A nanobody against the C-terminal domain of cell division control protein 73

A proline in a surface loop, flanked by a histidine and a threonine, marked the site where a nanobody was modelled against the cell division control protein 73 C-terminal domain-containing protein of leotiomyceta. All structures and outcomes described here were computational predictions, judged at the interface, and none was measured.

The target sequence was: MSKPLSSTVSSKRSDPIILLSPSASSLLRMSNIKTFLDTGLFVPPDHPTLSTQTTANLLHITRTMPSLGEKPFRFILVDSPEHFKPDYWSRVVAVFTTGQIWQFRGYKWREPQELFGHVLGVYVGEKGLPIPTEVKGWGSGVKSFAVERWDERAHGTNVEQETRMSRRWRDREIVEEVWRSIEGYMRGRGEWKR

The starting nanobody sequence was: QVQLQESGGGLVQAGGSLRLSCAASGITISKAAVAWYRQTPGKQRERIAIINVGGKTTYVDSVKGRFTISRDDAKNTMYLQMNSLIPEDTAVYYCNLIRLRLGVLSNFWGRGTQVTVSS

Computed backbone of the complex, before any changes:
Amino acid sequence: MSKPLSSTVSSKRSDPIILLSPSASSLLRMSNIKTFLDTGLFVPPDHPTLSTQTTANLLHITRTMPSLGEKPFRFILVDSPEHFKPDYWSRVVAVFTTGQIWQFRGYKWREPQELFGHVLGVYVGEKGLPIPTEVKGWGSGVKSFAVERWDERAHGTNVEQETRMSRRWRDREIVEEVWRSIEGYMRGRGEWKR
Amino acid sequence: QVQLQESGGGLVQAGGSLRLSCAASGITISKAAVAWYRQTPGKQRERIAIINVGGKTTYVDSVKGRFTISRDDAKNTMYLQMNSLIPEDTAVYYCNLIRLRLGVLSNFWGRGTQVTVSS
């Protein structure tokens, strides 16, 4: 009489974490990051069509990473590590930055050059403006992207698809490049395959 | 088809009041940001009041305390109450509706209504 097979606990990685810049000067904050990463459109973080998500402490985005398998990931988005347990830092797959040193004072790695040897850095700026010297100085661990300048010219025409007629169509290209960088980081770690 | 129709403009003496209305058809205003703009000849359109999707109101300094934006979702209509009017308030006033859905940002404008404030 064979013993019942004991239940095999499926090894399930904890959800990956994206850590946003806490800076009020960031183009991407809790208020607009879901619209950016999930729907492929940049709107300014103070845009009046955004909900009151600026009070949210945590957001989720579900996304499949093709090179890591067919099962989607549930990304956790926060702008502060205040409630991190020490092992959460292994779950961080991207850190957004504006280049301000004070951002890192509460992080596991307080020196940005060291931090970005362990986690992917992401800088998103405005096309046509220089990348901050600090960001450039932190090396290849920080990937830089630029979105088209926001243009508030809503003049005189009732066009439901105005964003498709503007340069905003390029936003999706940038968003996909950001996601490809995150996927490449996760693939290089070898821990995220599903 | 989306249409926004302003009403309530006209001629008023300085110190007077007007209430502008903007009725929307073809779109529900309850999940959109709603705003009033004004334009004087030779200048760009200026947003003077807005209610964002979360319900927060914002005004430019030149109208704070004198103008009040409001909305009546049941009537699908937005309003601008304009008190203590001064000649510098003379402009064409436009209602504006801004909607973000599924990664598409849309703007809708009314035809405008003239407000003239005489001294």

Numbered sequentially along each chain, without an antibody scheme, that proline was target Pro48. Binder Ala33 in CDR1 and Ile50 and Asn52 in CDR2 gathered around it, and binder Val53 shared a backbone-to-backbone hydrogen bond with it. The adjacent target Thr49 lay against binder Val53 and the CDR3 residues Ile98 and Leu100. Further along CDR3, Leu105 met target His47, Trp150 and Thr163. This design was the first template, meaning the best design so far, on which each trial was built and with which it was compared. All substitutions were in the binder.

The first trial combined Asn52 to Pro, Ile98 to Phe, Leu100 to Trp and Leu105 to Ile, and ranked far lower. The original residues had covered target Pro48, Thr49 and the patch around Trp150, whereas the variant could not be placed reliably. Larger aromatic rings may have crowded Thr49, but no single substitution could be blamed.

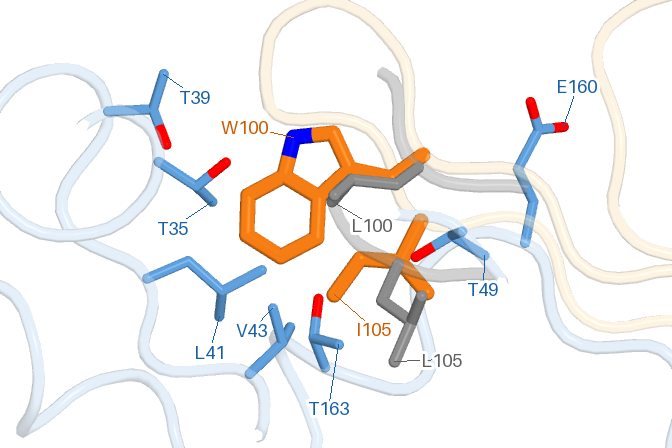
Leu105 to Ile and Leu100 to Trp are laid onto the template's pose near target Val43, Thr49 and Thr163, with old side chains gray, new ones orange and target residues blue. Each close-up shows one of several predicted models, with close polar atoms joined by dashes; some don't hold up in repeat predictions, and the text doesn't count them.

With Gly103 to Pro, in CDR3, the modelled interaction got weaker. Glycine had grazed target Thr39 and Leu41. Proline instead brushed target Met165, while binder Leu102 settled against Thr39 and Leu41. The ring probably restricted a turn that benefited from glycine's flexibility.

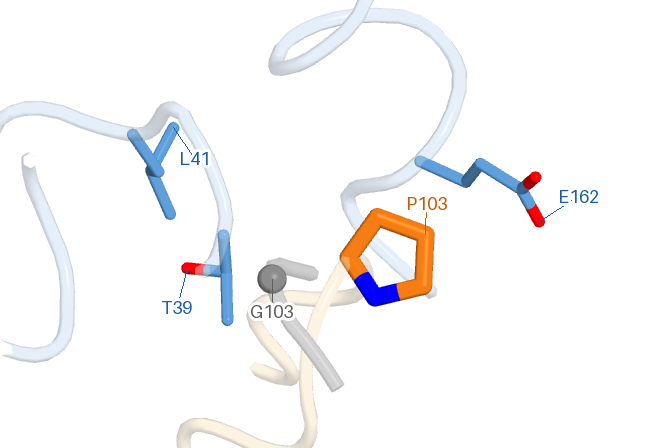
Gly103 to Pro is shown with target Thr39, Leu41 and Glu162.

Changing Ala33 to Leu sent computed binding sharply down. The alanine methyl had rested on target Pro48, and with leucine no dependable binding arrangement emerged. The space beside the proline was probably too tight for a long, branched side chain.

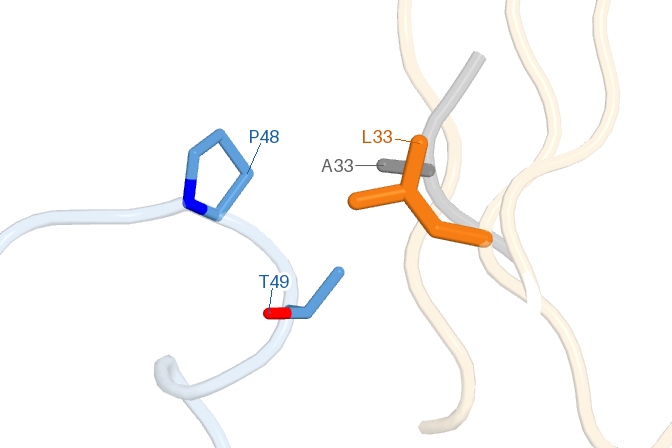
Ala33 to Leu is shown beside target Pro48 and Thr49.

Arg99 to Thr left the ranking essentially unchanged. Either residue at this CDR3 position only skimmed target Thr49, suggesting that arginine's length and charge contributed little. A new contact between binder Leu105 and target His155 brought no evident benefit, and the template kept arginine.

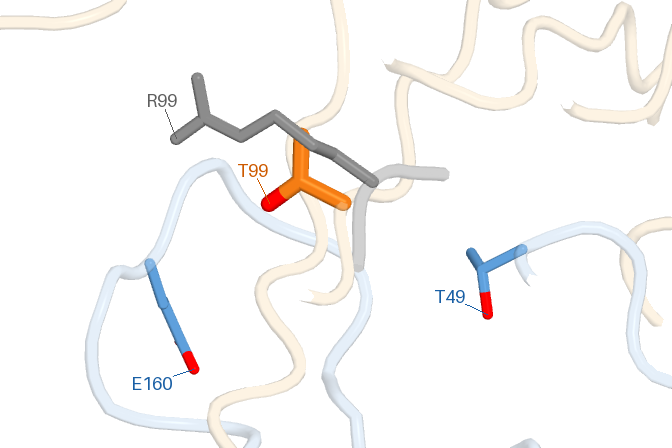
Arg99 to Thr is shown with target Thr49 and Glu160.

The next trial joined Ala33 to Gly, Leu105 to Arg, Ser106 to Ala and Asn107 to Val, and the modelled interface deteriorated greatly. The binder's position became uncertain. Removing the methyl beside target Pro48 and bringing a charge toward target Trp150 were both plausible causes, although this trial could not separate them from the other substitutions.

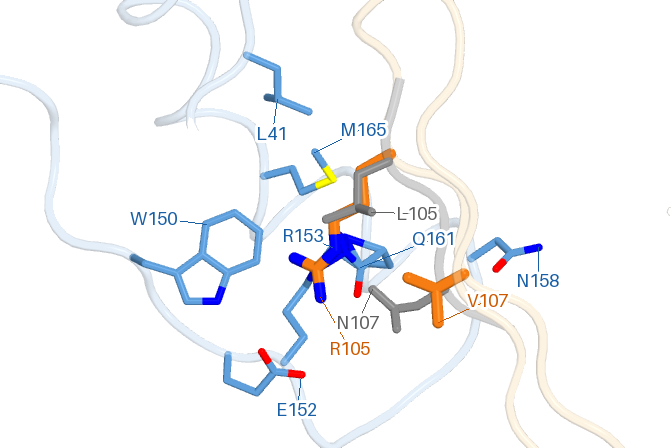
Leu105 to Arg and Asn107 to Val are shown with target Trp150, Glu152 and Met165.

For Leu105 to Asn alone, predicted affinity was far lower. Leucine had fitted against target His47, Trp150 and Thr163, while the variant found no convincing fit. Asparagine is of broadly similar shape but polar, so these rings apparently preferred a hydrocarbon partner.

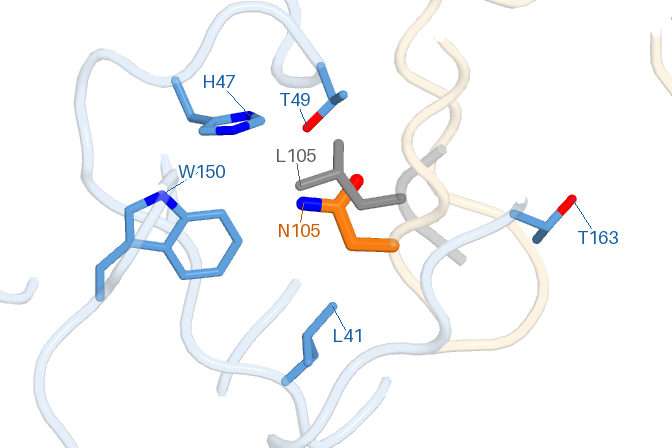
Leu105 to Asn is shown among target His47, Trp150 and Thr163.

Gly103 to Asp ranked lower than the template. Aspartate turned glycine's glancing contact with target Leu41 into a firm one, binder Leu100 also reached Leu41, and binder Val53 reached target Ser51. These gains did not explain the decline. Together with the proline result, it suggested that this turn was best left without a side chain.

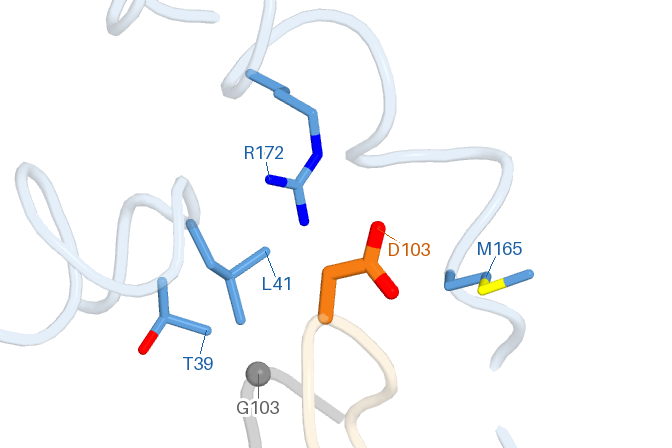
Gly103 to Asp is shown with target Thr39, Leu41, Met165 and Arg172.

Leu105 to Lys made the modelled interaction much weaker. No trustworthy pose remained to replace leucine's contacts with target His47, Trp150 and Thr163. Lysine has a hydrocarbon stem, but its charged tip is costly to remove from water. Like asparagine, it seemed too polar for this patch.

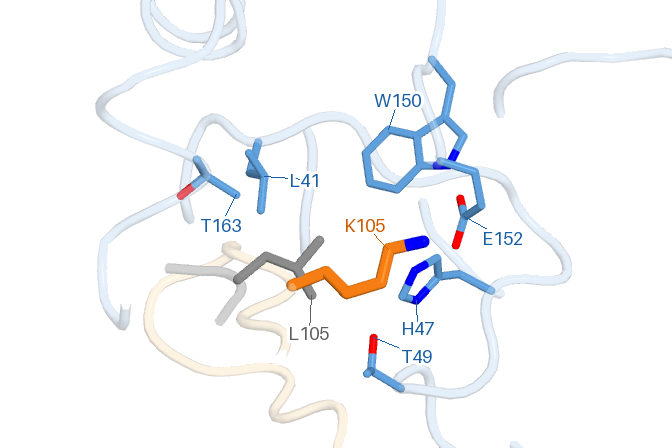
Leu105 to Lys is laid onto the template's pose near target His47, Trp150 and Thr163.

When Val53 to Thr, Arg99 to Leu, Leu100 to Ile and Asn107 to Glu were made together, computed binding went far down. Binder Val53 and Leu100 had leaned on target Thr49, and Asn107 had lightly touched target Glu162. The variant had no well-defined placement. Disturbed packing or repulsion between glutamates might have contributed.

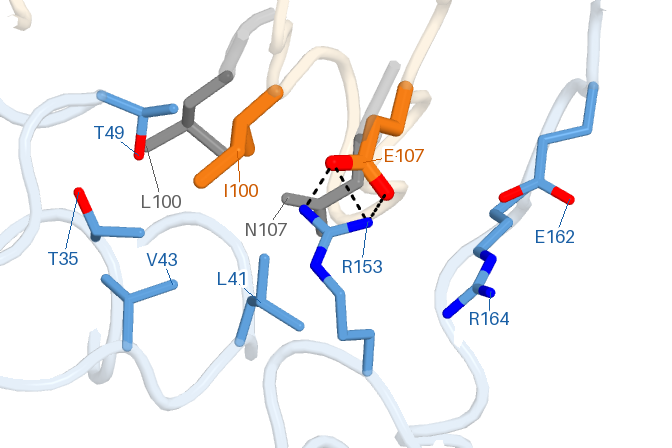
Asn107 to Glu and Leu100 to Ile are shown with target Val43, Thr49, Glu162 and Arg164.

A trial of Leu100 to Arg, Gly103 to Asn, Ser106 to Ala and Asn107 to Asp ranked far lower. It exchanged the nonpolar contact with target Thr49 for a charged residue, removed the flexible glycine and introduced an acid at a position near target Glu162. The complex was too uncertain to show which mattered.

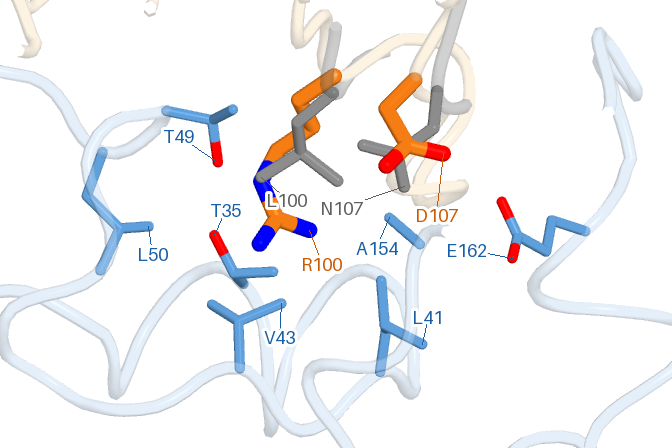
Asn107 to Asp and Leu100 to Arg are laid onto the template's pose near target Thr35, Thr49 and Glu162.

Combining Ala33 to Asn, Arg99 to Lys, Ser106 to Arg and Phe108 to His gave much lower predicted affinity, with no reliable pose. Of the replaced residues, only Ala33 had been firmly engaged, at target Pro48. Crowding there would agree with the earlier leucine result, though the CDR3 substitutions could also have played a part.

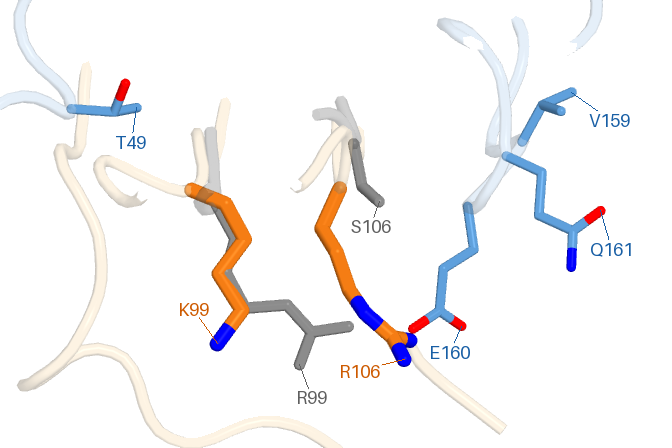
Ser106 to Arg and Arg99 to Lys are laid onto the template's pose near target Thr49, Val159 and Glu160.

With Asn107 to Tyr, the modelled interface improved. Asparagine had scarcely reached target Glu162, whereas tyrosine hydrogen-bonded to Glu152 and lay against His155, both in a helical stretch of the target. Its long, hydroxyl-tipped ring appeared well suited to a histidine with a carboxylate nearby. Binder Leu100 also gained contact with target Thr35, and this variant became the template.

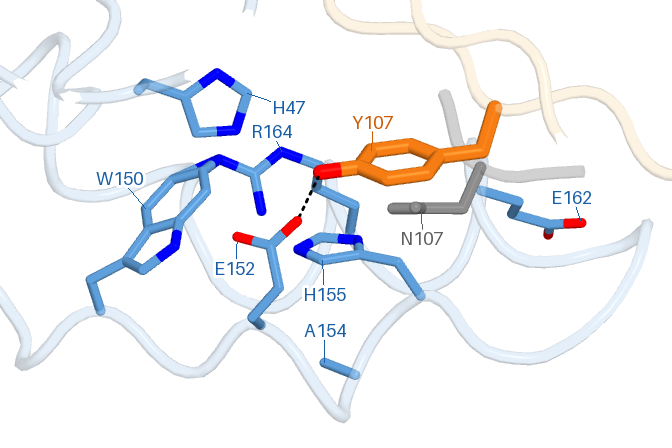
Asn107 to Tyr is shown with target His47, Trp150, Glu152 and His155.

Leu100 to Ile lowered predicted affinity. Leucine had spanned target Thr35 and Thr49. Isoleucine kept Thr49 but traded Thr35 for target Leu41 and Val43. Since the two side chains are equal in size and both nonpolar, the position of the branch probably mattered, and leucine stayed.

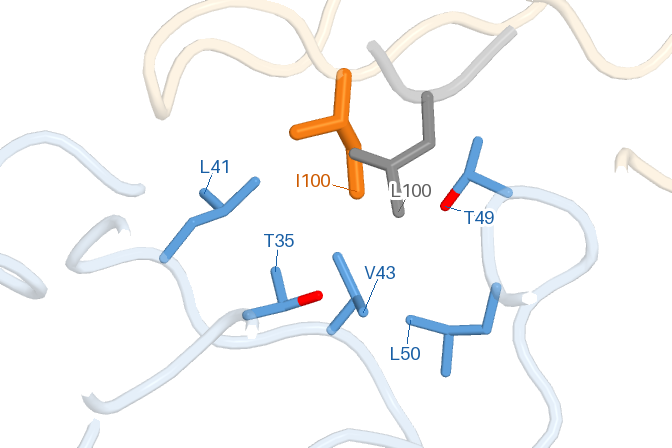
Leu100 to Ile is shown among target Thr35, Leu41, Val43 and Thr49.

After Leu102 to Pro, computed binding went up. Leucine had made only marginal contact with target Thr39, but proline sat against it, and the backbone of binder Gly103 formed a hydrogen bond to the same threonine. Binder Tyr107 added a hydrogen bond to target His47. Proline here may have steadied a useful CDR3 shape, unlike proline one position later. It joined Tyr107 in the template.

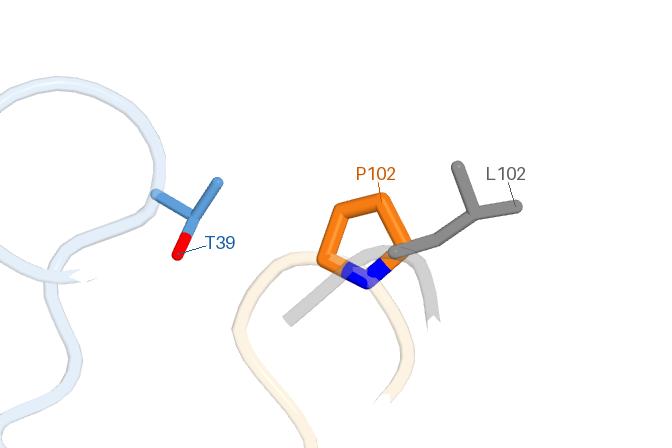
Leu102 to Pro is shown beside target Thr39.

Asn52 to Gly, Gly54 to Leu, Val104 to Glu and Ser106 to Asn were tried together, and the modelled interaction got stronger. In CDR2, Gly54 had merely brushed target Thr52, whereas leucine rested on target Ser51 and Gln53. Gly52 retained only a trace of asparagine's contact with target Pro48. In CDR3, Glu104 met target Met165 as valine had, and Asn106 stayed at the fringe, near target Thr163, Arg164 and now Met165. Binder Ala33 and Leu105 gained contact with target Thr49, while Tyr107 lost its bond to target His47. The added packing may have outweighed the losses, but no substitution was tested alone. All four entered the template.

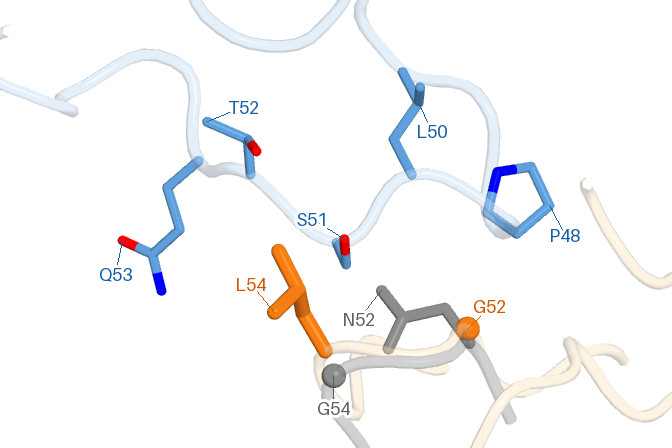
Gly54 to Leu and Asn52 to Gly are shown with target Pro48, Ser51, Thr52 and Gln53.

Lys31 to Glu, in CDR1, ranked lower. Neither residue kept a consistent contact with the target, so the contacts did not explain the cost of reversing this charge. Lysine was retained.

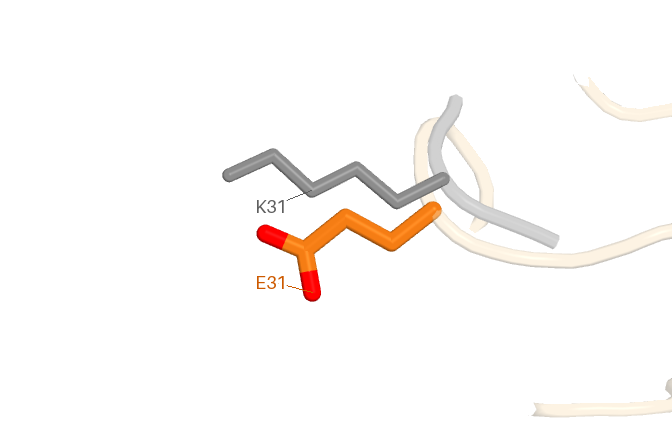
Lys31 to Glu is shown with no target residue close enough to be drawn.

With Ile98 to Pro, the modelled interface deteriorated severely. Isoleucine had pressed against target Thr49, and the variant could not be positioned with confidence. Proline shortens the side chain and removes a backbone hydrogen-bond donor, so it may have both lost that contact and distorted the base of CDR3.

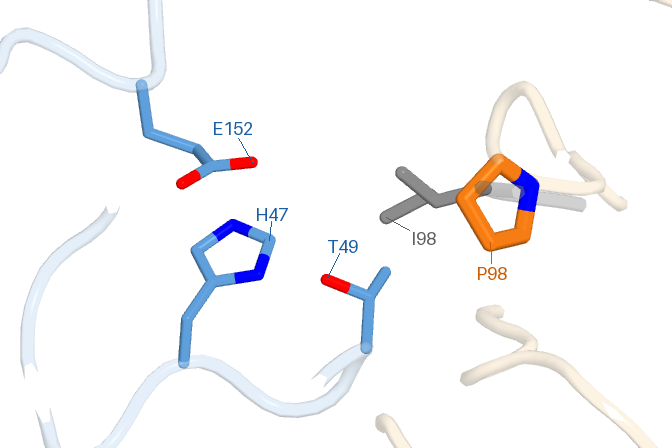
Ile98 to Pro is laid onto the template's pose near target His47, Thr49 and Glu152.

The best design overall carried Asn52 to Gly, Gly54 to Leu, Leu102 to Pro, Val104 to Glu, Ser106 to Asn and Asn107 to Tyr. It ranked far higher than the starting nanobody, and its interface was predicted with confidence.

Its sequence was: QVQLQESGGGLVQAGGSLRLSCAASGITISKAAVAWYRQTPGKQRERIAIIGVLGKTTYVDSVKGRFTISRDDAKNTMYLQMNSLIPEDTAVYYCNLIRLRPGELNYFWGRGTQVTVSS

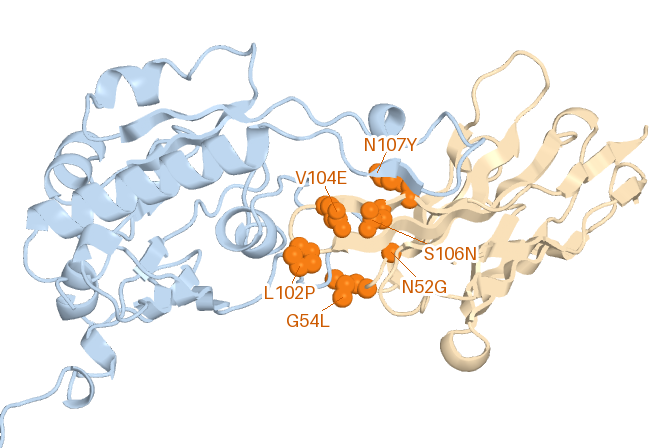
The whole final complex is shown with the target pale blue, the binder pale orange and the side chains that differ from the start as orange spheres.

The predictions favored a close, nonpolar fit around target Pro48 and Thr49. The binder supplied it with a small alanine at 33, aliphatic side chains at 50, 53 and 98, the backbone hydrogen bond of Val53, and leucine in preference to isoleucine at 100. Leucine at 105 suited target His47 and Trp150, tyrosine at 107 suited target Glu152 and His155, and proline followed by glycine at 102 and 103 suited target Thr39. Binder Leu54 and Glu104 also made contacts, but were favored only as part of a group. The binder's framework contacts went untested: Arg47 formed a salt bridge with target Glu152, and Arg45 and Trp109 lay against target Val159. The predictions argued against extra bulk at binder position 33, polar or charged residues at 105, proline at 98, glutamate at 31 and replacement of the glycine at 103.